The target was an integron-associated effector binding protein domain-containing protein from Enterococcus, possibly a single domain of it: MTIQLTEKTIKGKKIRTNNARLDEIIALWSNVPGMDLEGEFFAVYSNYESNFKGDYDLLIGNEQGVFLDQSVIYAGTYEEIPVAVSSPEGVGEAWQKIWQDKDLESRRTYLSDVEHYKKDGTITIYLSV

The starting design was a 74-residue minibinder: QSNKEIIEAMVENRAAISEVFRIADRMPVEDAKEFLIGLAKEAQADPEGEDLYMLLLQSIKSFFYFYYLRRKRQ

Computed backbone of the complex, before any changes:
């Protein structure tokens, strides 16, 4: 289901990585408890070399952050994908379904993609289309 | 249980994936990292393991958020 998002600047910790570099990604995510993100945060994927198989920027943060790095969630149309169960395996399952969906892949623009960890404990993925 | 046996179970049964994360949640955090990263790297090294690797990658990254959230007690 699609939704319109307004532009949002997220301040946080940012790395340049790809999906084969597990240790880099996990090191970034291990910072989350110490970042004091007040129960809400965003993982922002942007500056893609190509698609999910190439290099990208990954930032974890929020709108109020005191961090030096930033990324933009661009205004535009997004595919809104709720994570069915708020758990590690639920997040993994949501991404697996995304990657298996060839029609969605044909629509993805790879401008900015978001995992939004909401204050109510739910998680939604937004994919620019 | 060797990493190969655990990986074979996860390929064939989604409930095994949930069990892996339940077991990891009971470990000290550095042991959980070593355990989960070891499984993902074994899947990554397997020519037929790309789908499992990608699922594990996305699951493990969020695991640490959930690990610490549960310990904060709200």
């Amino acid at each position: 289901m699609t939704i319109q998002l307004t532009e949002k600047t997220i301040k946080g910790k940012k790395i340049r990585t790809n999906n084969a570099r597990l240790d880099e990604i996990i090191a970034l995510w291990s910072n989350v408890p110490g970042m004091d993100l007040e129960g809400e945060f965003f993982a922002v994927y942007s500056n893609y070399e190509s698609n999910f198989k190439g290099d990208y920027d990954l930032l974890i943060g929020n709108e109020q952050g005191v961090f030096l790095d930033q990324s933009v969630i661009y205004a535009g149309t997004y595919e809104e994908i709720p994570v069915a169960v708020s758990s590690p395996e639920g997040v993994g399952e949501a991404w697996q379904k995304i990657w298996q969906d060839k029609d969605l892949e044909s629509r993805r623009t790879y401008l900015s993609d978001v995992e939004h960890y909401k204050k109510d404990g739910t998680i939604t993925i937004y994919l620019s289309v | 249980q060797s990493n190969k046996e655990i990986i074979e179970a996860m390929v064939e049964n989604r409930a095994a994936i949930s069990e892996v994360f339940r077991i990891a949640d009971r470990m000290p955090v550095e042991d959980a990292k070593e355990f989960l990263i070891g499984l993902a790297k074994e899947a990554q090294a397997d020519p037929e393991g790309e789908d499992l690797y990608m699922l594990l990658l996305q699951s493990i990254k969020s695991f640490f958020y959930f690990y610490y959230l549960r310990r904060k007690r709200q």

The binder's fourth helix lay between two helical regions of the target, one carrying L22, I26 and W29, the other P88, W95 and W99. It also reached the target's strand residues Y45, E115 and Y117, while its second and third helices flanked the site. All structures and binding effects described here are computed estimates that await experimental confirmation.

## Candidate 1: R14N, K33N and Y53Q

Predicted engagement of the target by the R14N/K33N/Y53Q variant waned sharply. Binder R14 had hydrogen-bonded to target Q96, while Y53 had bonded to the target's N19 backbone and rested against L22. Neither replacement kept a steady contact, and position 33 remained marginal. The shorter side chains may have lacked reach, although their effects could not be separated.

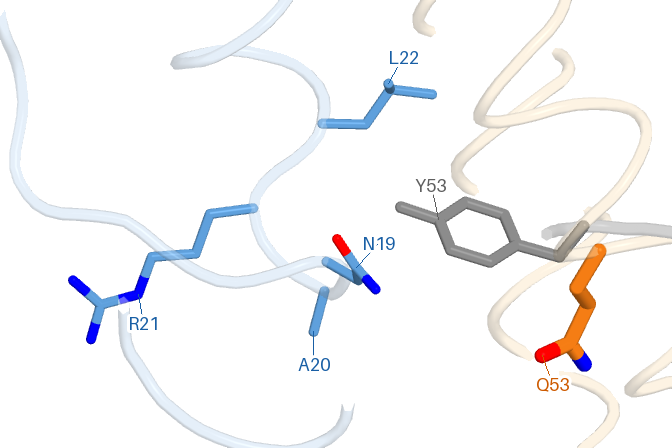
Y53Q beside target N19, A20 and L22, with the old side chain gray, the new one orange and target residues blue. These views use one predicted model apiece and draw its polar contacts as dashes; the text follows the consensus of the predictions, so the two can differ.

## Candidate 2: F21V, K33I and Y65Q

For F21V, K33I and Y65Q together, the predicted result was much weaker binding. Binder F21 had covered target P88, and Y65 had lain against target F41 and Y117. The variant could not be placed reliably, so the loss of these aromatic surfaces was only a possible explanation.

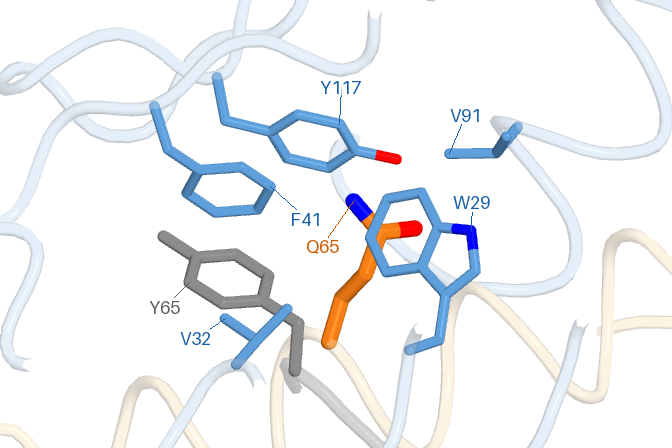
Y65Q near target W29, F41 and Y117, with the variant superimposed on the earlier design's pose.

## Candidate 3: F64Y

Variant F64Y roughly matched the current lead in predicted affinity. The added hydroxyl made this fourth-helix residue more polar, and its contact moved from target I26 to S30. Nearby contacts were both gained and lost, with no apparent net benefit, and F64 was retained.

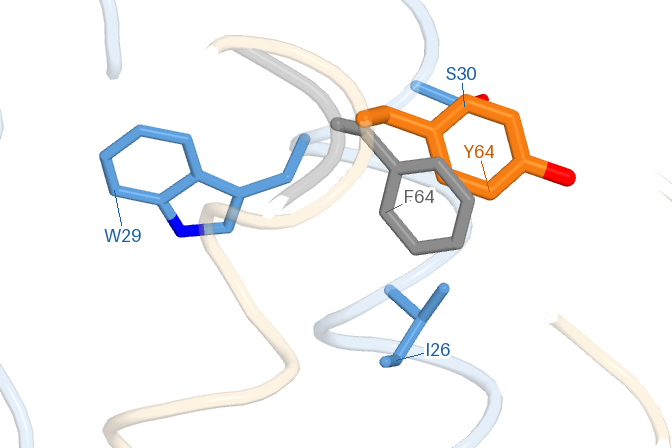
F64Y beside target I26, W29 and S30.

## Candidate 4: L69R

Predicted affinity after L69R improved. Leucine, late in the binder's fourth helix, had made no steady contact, whereas arginine brushed the target's K119, D120 and G121. A long, positive side chain plausibly suited this loop, with its aspartate and backbone carbonyls, although such light contact explained the gain only partly. This candidate became the current lead.

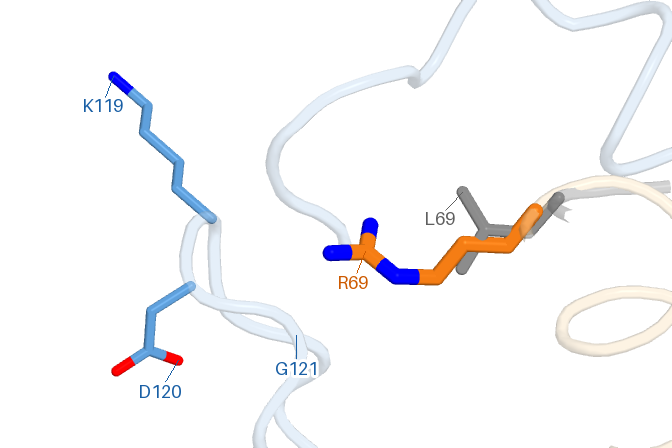
L69R beside target K119, D120 and G121.

## Candidate 5: R69K

Modelled engagement by the R69K variant persisted essentially unchanged. Lysine grazed only target G121, yet served about as well as arginine. Length and positive charge therefore seemed to matter more than the precise contacts. The current lead kept R69.

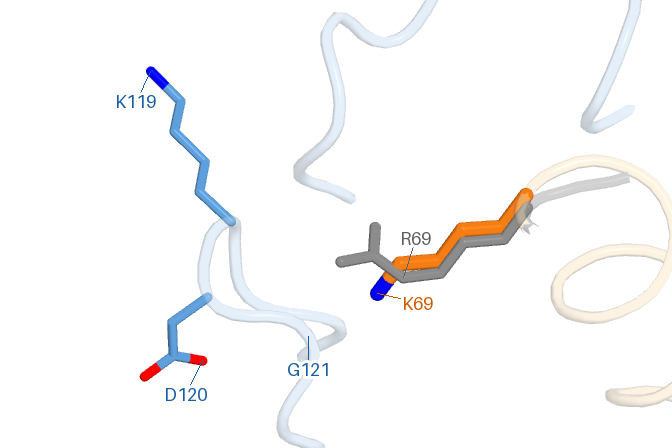
R69K near target K119, D120 and G121.

## Candidate 6: Q44I

For Q44I, the expected outcome was weaker binding. Glutamine, in the binder's third helix, had hydrogen-bonded to the backbone of target A20. Isoleucine's side chain could form no such bond and found no steady partner. The salt bridge from binder K41 to target D23 also disappeared, suggesting that this flank had loosened.

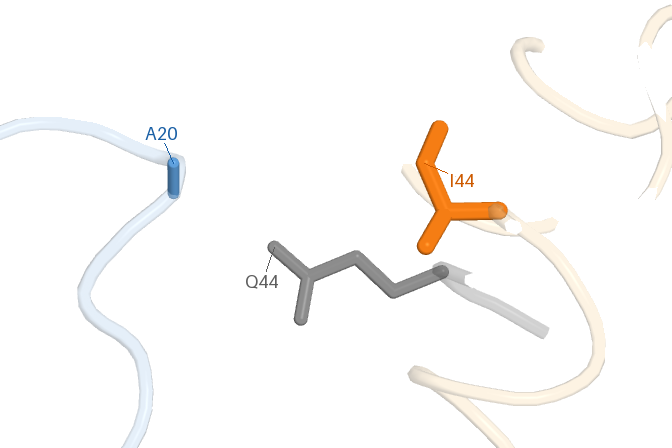
Q44I beside target A20.

## Candidate 7: K33E

Variant K33E had about the same computed affinity as the current lead. Lysine, in the third helix, lay against target I26 in that design, whereas glutamate only skimmed it. Tolerance of a charge reversal suggested that this position contributed little, and K33 stayed.

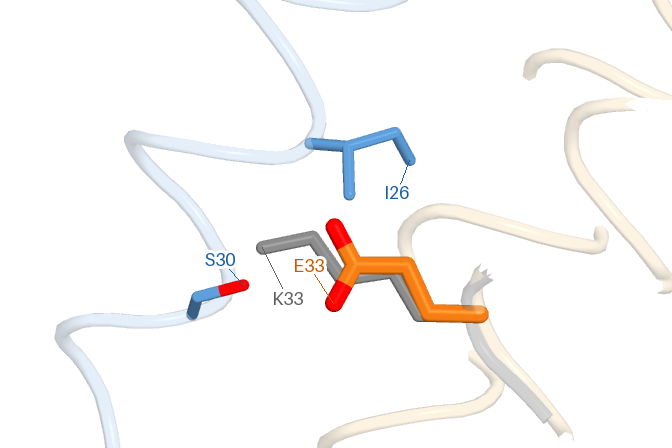
K33E near target I26 and S30.

## Candidate 8: S59Y

Predicted affinity after S59Y was greatly reduced. The small fourth-helix serine had sat against target P88 and hydrogen-bonded to its backbone. Tyrosine spread across target P88, E89 and G92 but lost that bond, while binder F21, I37 and Q44 also lost contacts. The ring was probably too bulky for so close an approach.

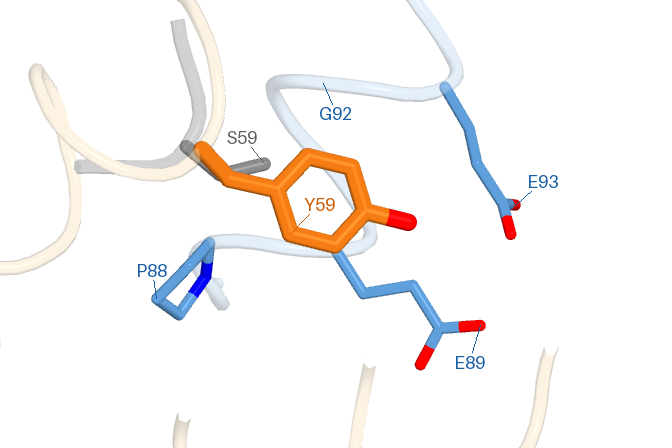
S59Y against target P88, E89 and G92.

## Candidate 9: Y53L

Engagement by the Y53L variant was predicted to fall steeply. Leucine reproduced neither the tyrosine's hydrogen bond to the target's N19 backbone nor its packing against L22, and neighbouring third-helix contacts lapsed. Consistent with the earlier Y53Q variant, the position appeared to need a long ring with a polar tip.

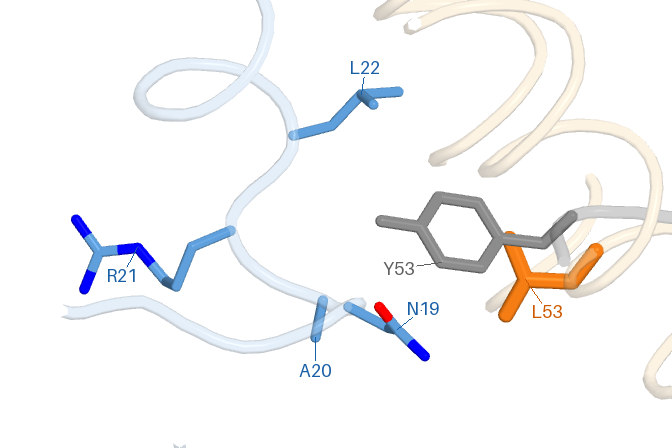
Y53L beside target N19, A20 and L22.

## Candidate 10: M54Y, Q58V and K61V

Combining M54Y, Q58V and K61V in the fourth helix gave much weaker predicted binding. Y54 kept target W99 but lost methionine's contacts with N19 and F52. Both valines found hydrophobic partners, yet V58 gave up a hydrogen bond to target W95, and V61 lost lysine's hydrogen bond to target Y45 and salt bridge with E115. Added packing apparently could not replace these interactions, though no substitution could be blamed individually.

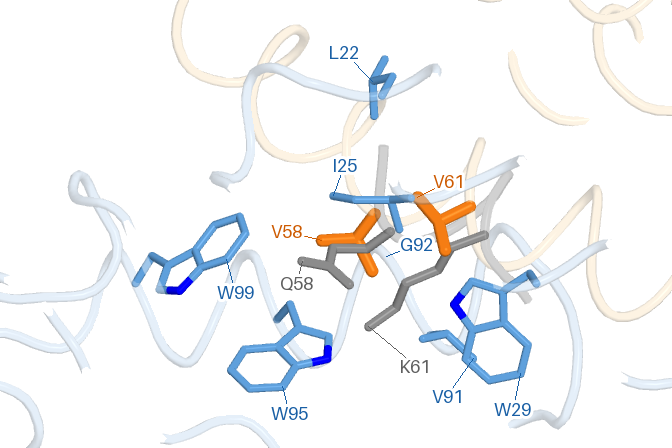
Q58V and K61V among target I25, W29, V91, W95 and W99.

## Candidate 11: F66H

Variant F66H fell far below the current lead in predicted affinity. Phenylalanine, in the fourth helix, had fitted among target S86, S87, P88 and I123, whereas histidine retained only P88. The smaller, more polar ring probably filled this niche poorly.

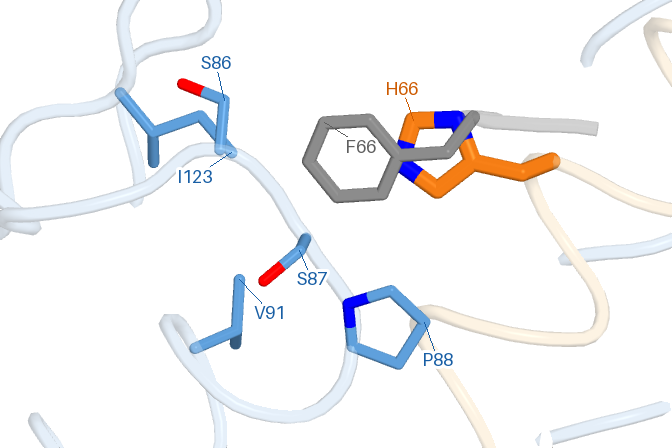
F66H among target S86, S87, P88 and I123.

## Candidate 12: I37W

Computed affinity after I37W was reduced. Tryptophan met the same target residues as isoleucine, L22 and I26, while the salt bridge between binder K41 and target D23 was lost. The extra bulk gained no partner and may have nudged the third helix aside.

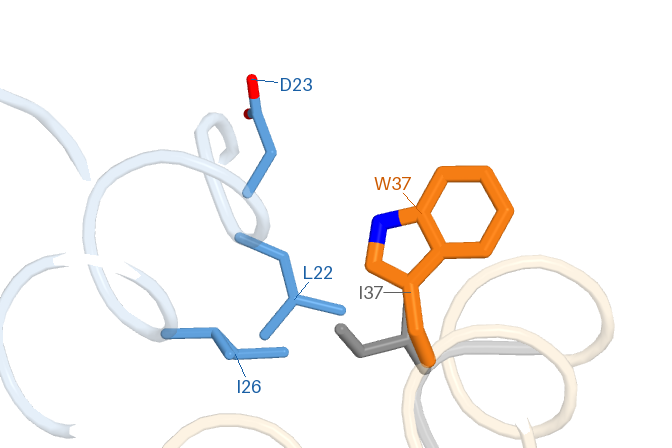
I37W beside target L22, D23 and I26.

## Candidate 13: L55Y, S62A and K72R

Predicted engagement by the L55Y/S62A/K72R variant intensified. In the fourth helix, Y55 kept leucine's contacts with target G92 and Q96 and added E93, while A62 rested on target V91 as serine had. Position 72, in the binder's tail, still made no steady contact. Broader aromatic coverage of the target helix and a less polar neighbour for V91 were both plausible contributors, but neither was tested alone.

The gain came despite loss of the binder's K41 salt bridge, which was thus apparently dispensable. All three substitutions were carried forward with R69 as the current lead.

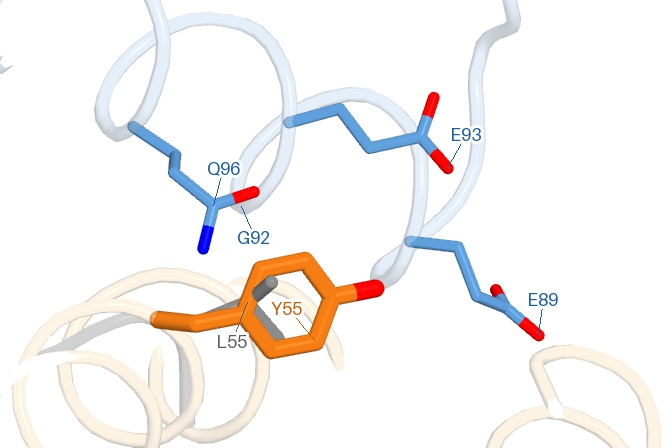
L55Y against target G92, E93 and Q96.

## Candidate 14: L57F

For L57F, the predicted result was weaker binding. Phenylalanine preserved leucine's contacts with target N19 and L22 and added I25. However, binder I60 left target I26, and binder K33 and K61 lost hydrogen bonds to target S30 and Y45, respectively. The larger ring may have disturbed the seating of the fourth helix.

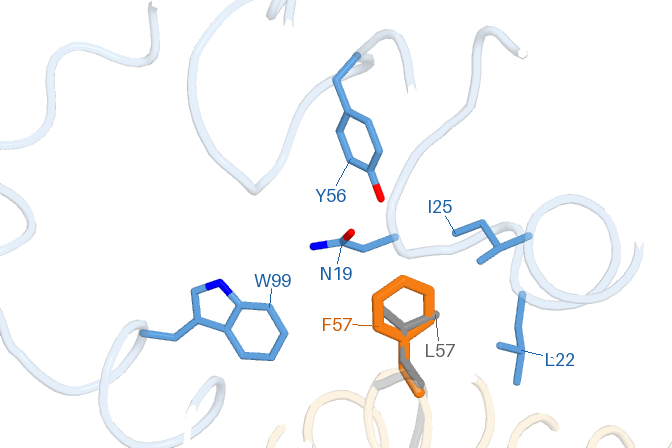
L57F among target N19, L22 and I25.

## Candidate 15: Q58D, F64A and R69L

Variant Q58D/F64A/R69L had far lower predicted affinity than the current lead. D58 traded a hydrogen bond with target W95 for one with W99, but placed a negative charge near target E115. A64 no longer reached target I26, and L69 lost the bond that arginine made to the target's K119 backbone in the current lead. Repulsion and lost contacts could each have contributed.

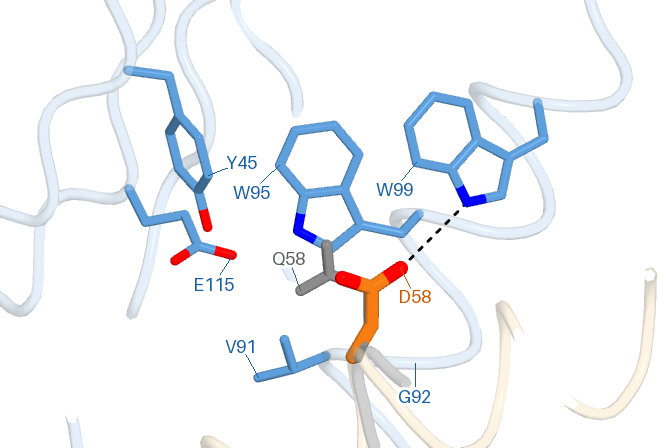
Q58D near target W95, W99 and E115.

## Candidate 16: Q44L, L57V and R69F

Modelled affinity after Q44L, L57V and R69F dropped substantially. V57 kept target N19 but fell short of L22. Neither L44 nor F69 made a steady contact, so glutamine's now faint touch on target A20 and arginine's bond to target K119 both went. Although confounded, the result was consistent with leucine being the best-fitting size tried at position 57.

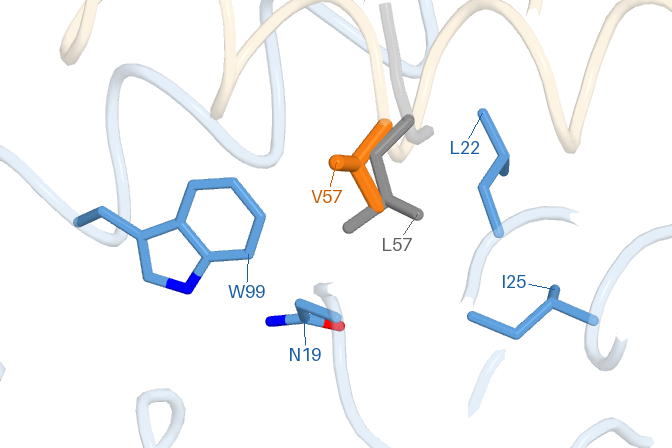
L57V near target N19, L22 and I25.

## Candidate 17: Y53L, K61L and Y65W

Engagement by the Y53L/K61L/Y65W variant was predicted to weaken greatly. L53 touched target L22 but lost the N19 backbone bond. L61 retained target I25 and W29 without lysine's polar links to Y45 and E115. W65 kept target F41 and Y117 but lost W29 and I123. Since Y53L alone had been very costly in an earlier lead, the other substitutions' effects remained uncertain.

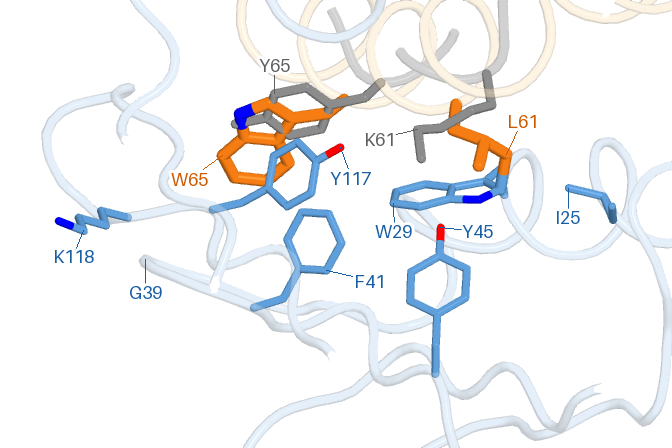
Y65W and K61L among target I25, W29, F41, Y45 and Y117.

## Candidate 18: M54L, I60M and K61Y

For M54L, I60M and K61Y together, binding was expected to be much weaker. L54 retained only target W99, and M60 shifted from target I26 to L22. Y61 lay along the target helix from L22 to W29, abandoning Y45 and E115. It bonded to the target's N19 backbone, while binder Y53 lost its own bond there. These rearrangements probably outweighed the new packing, though their separate costs were unknown.

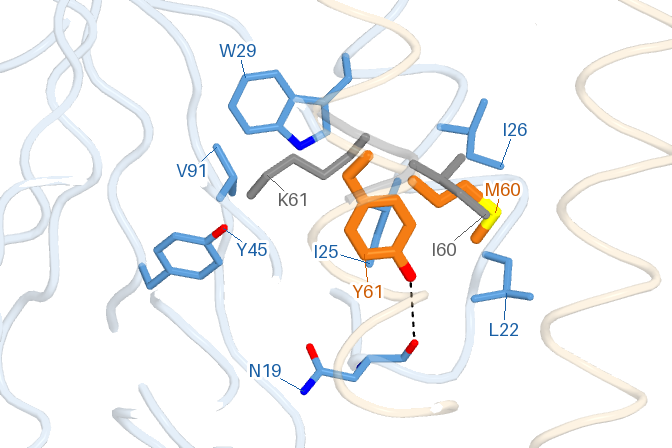
K61Y and I60M near target N19, L22, I26, W29 and Y45.

## The final design and the target's preferences

Candidate 13 was the best design overall, carrying L55Y, S62A, L69R and K72R. Its interface was modelled with confidence, and its predicted binding was far stronger than that of the starting design.

Its sequence was: QSNKEIIEAMVENRAAISEVFRIADRMPVEDAKEFLIGLAKEAQADPEGEDLYMYLLQSIKAFFYFYYRRRRRQ

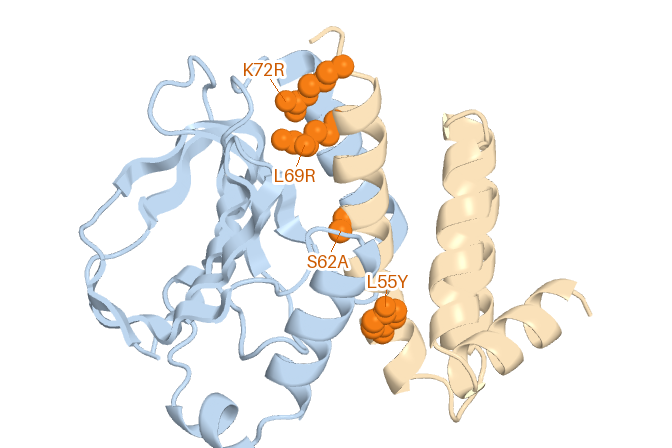
The final complex, with the target pale blue, the binder pale orange and side chains differing from the start shown as orange spheres.

The predictions favored an interface carried by the binder's fourth helix. The clearest evidence, from single substitutions, supported tyrosine at 53 for the target's N19 backbone, leucine at 57 against L22, a small serine at 59 against P88, phenylalanine at 66 beside P88 and I123, and arginine or lysine at 69 near the K119 loop. In the third helix, isoleucine was preferred at 37 and glutamine at 44, whereas positions 33 and 64 tolerated some change.

Combined substitutions gave more tentative support to binder M54 and Q58 beside target W99, Y55 over G92, A62 against V91, K61 reaching Y45 and E115, and Y65 against F41 and Y117. The predictions disfavored added bulk at binder positions 37, 57 and 59, a smaller polar ring at 66, hydrophobic replacements for side chains with polar partners and, less certainly, negative charge near target E115.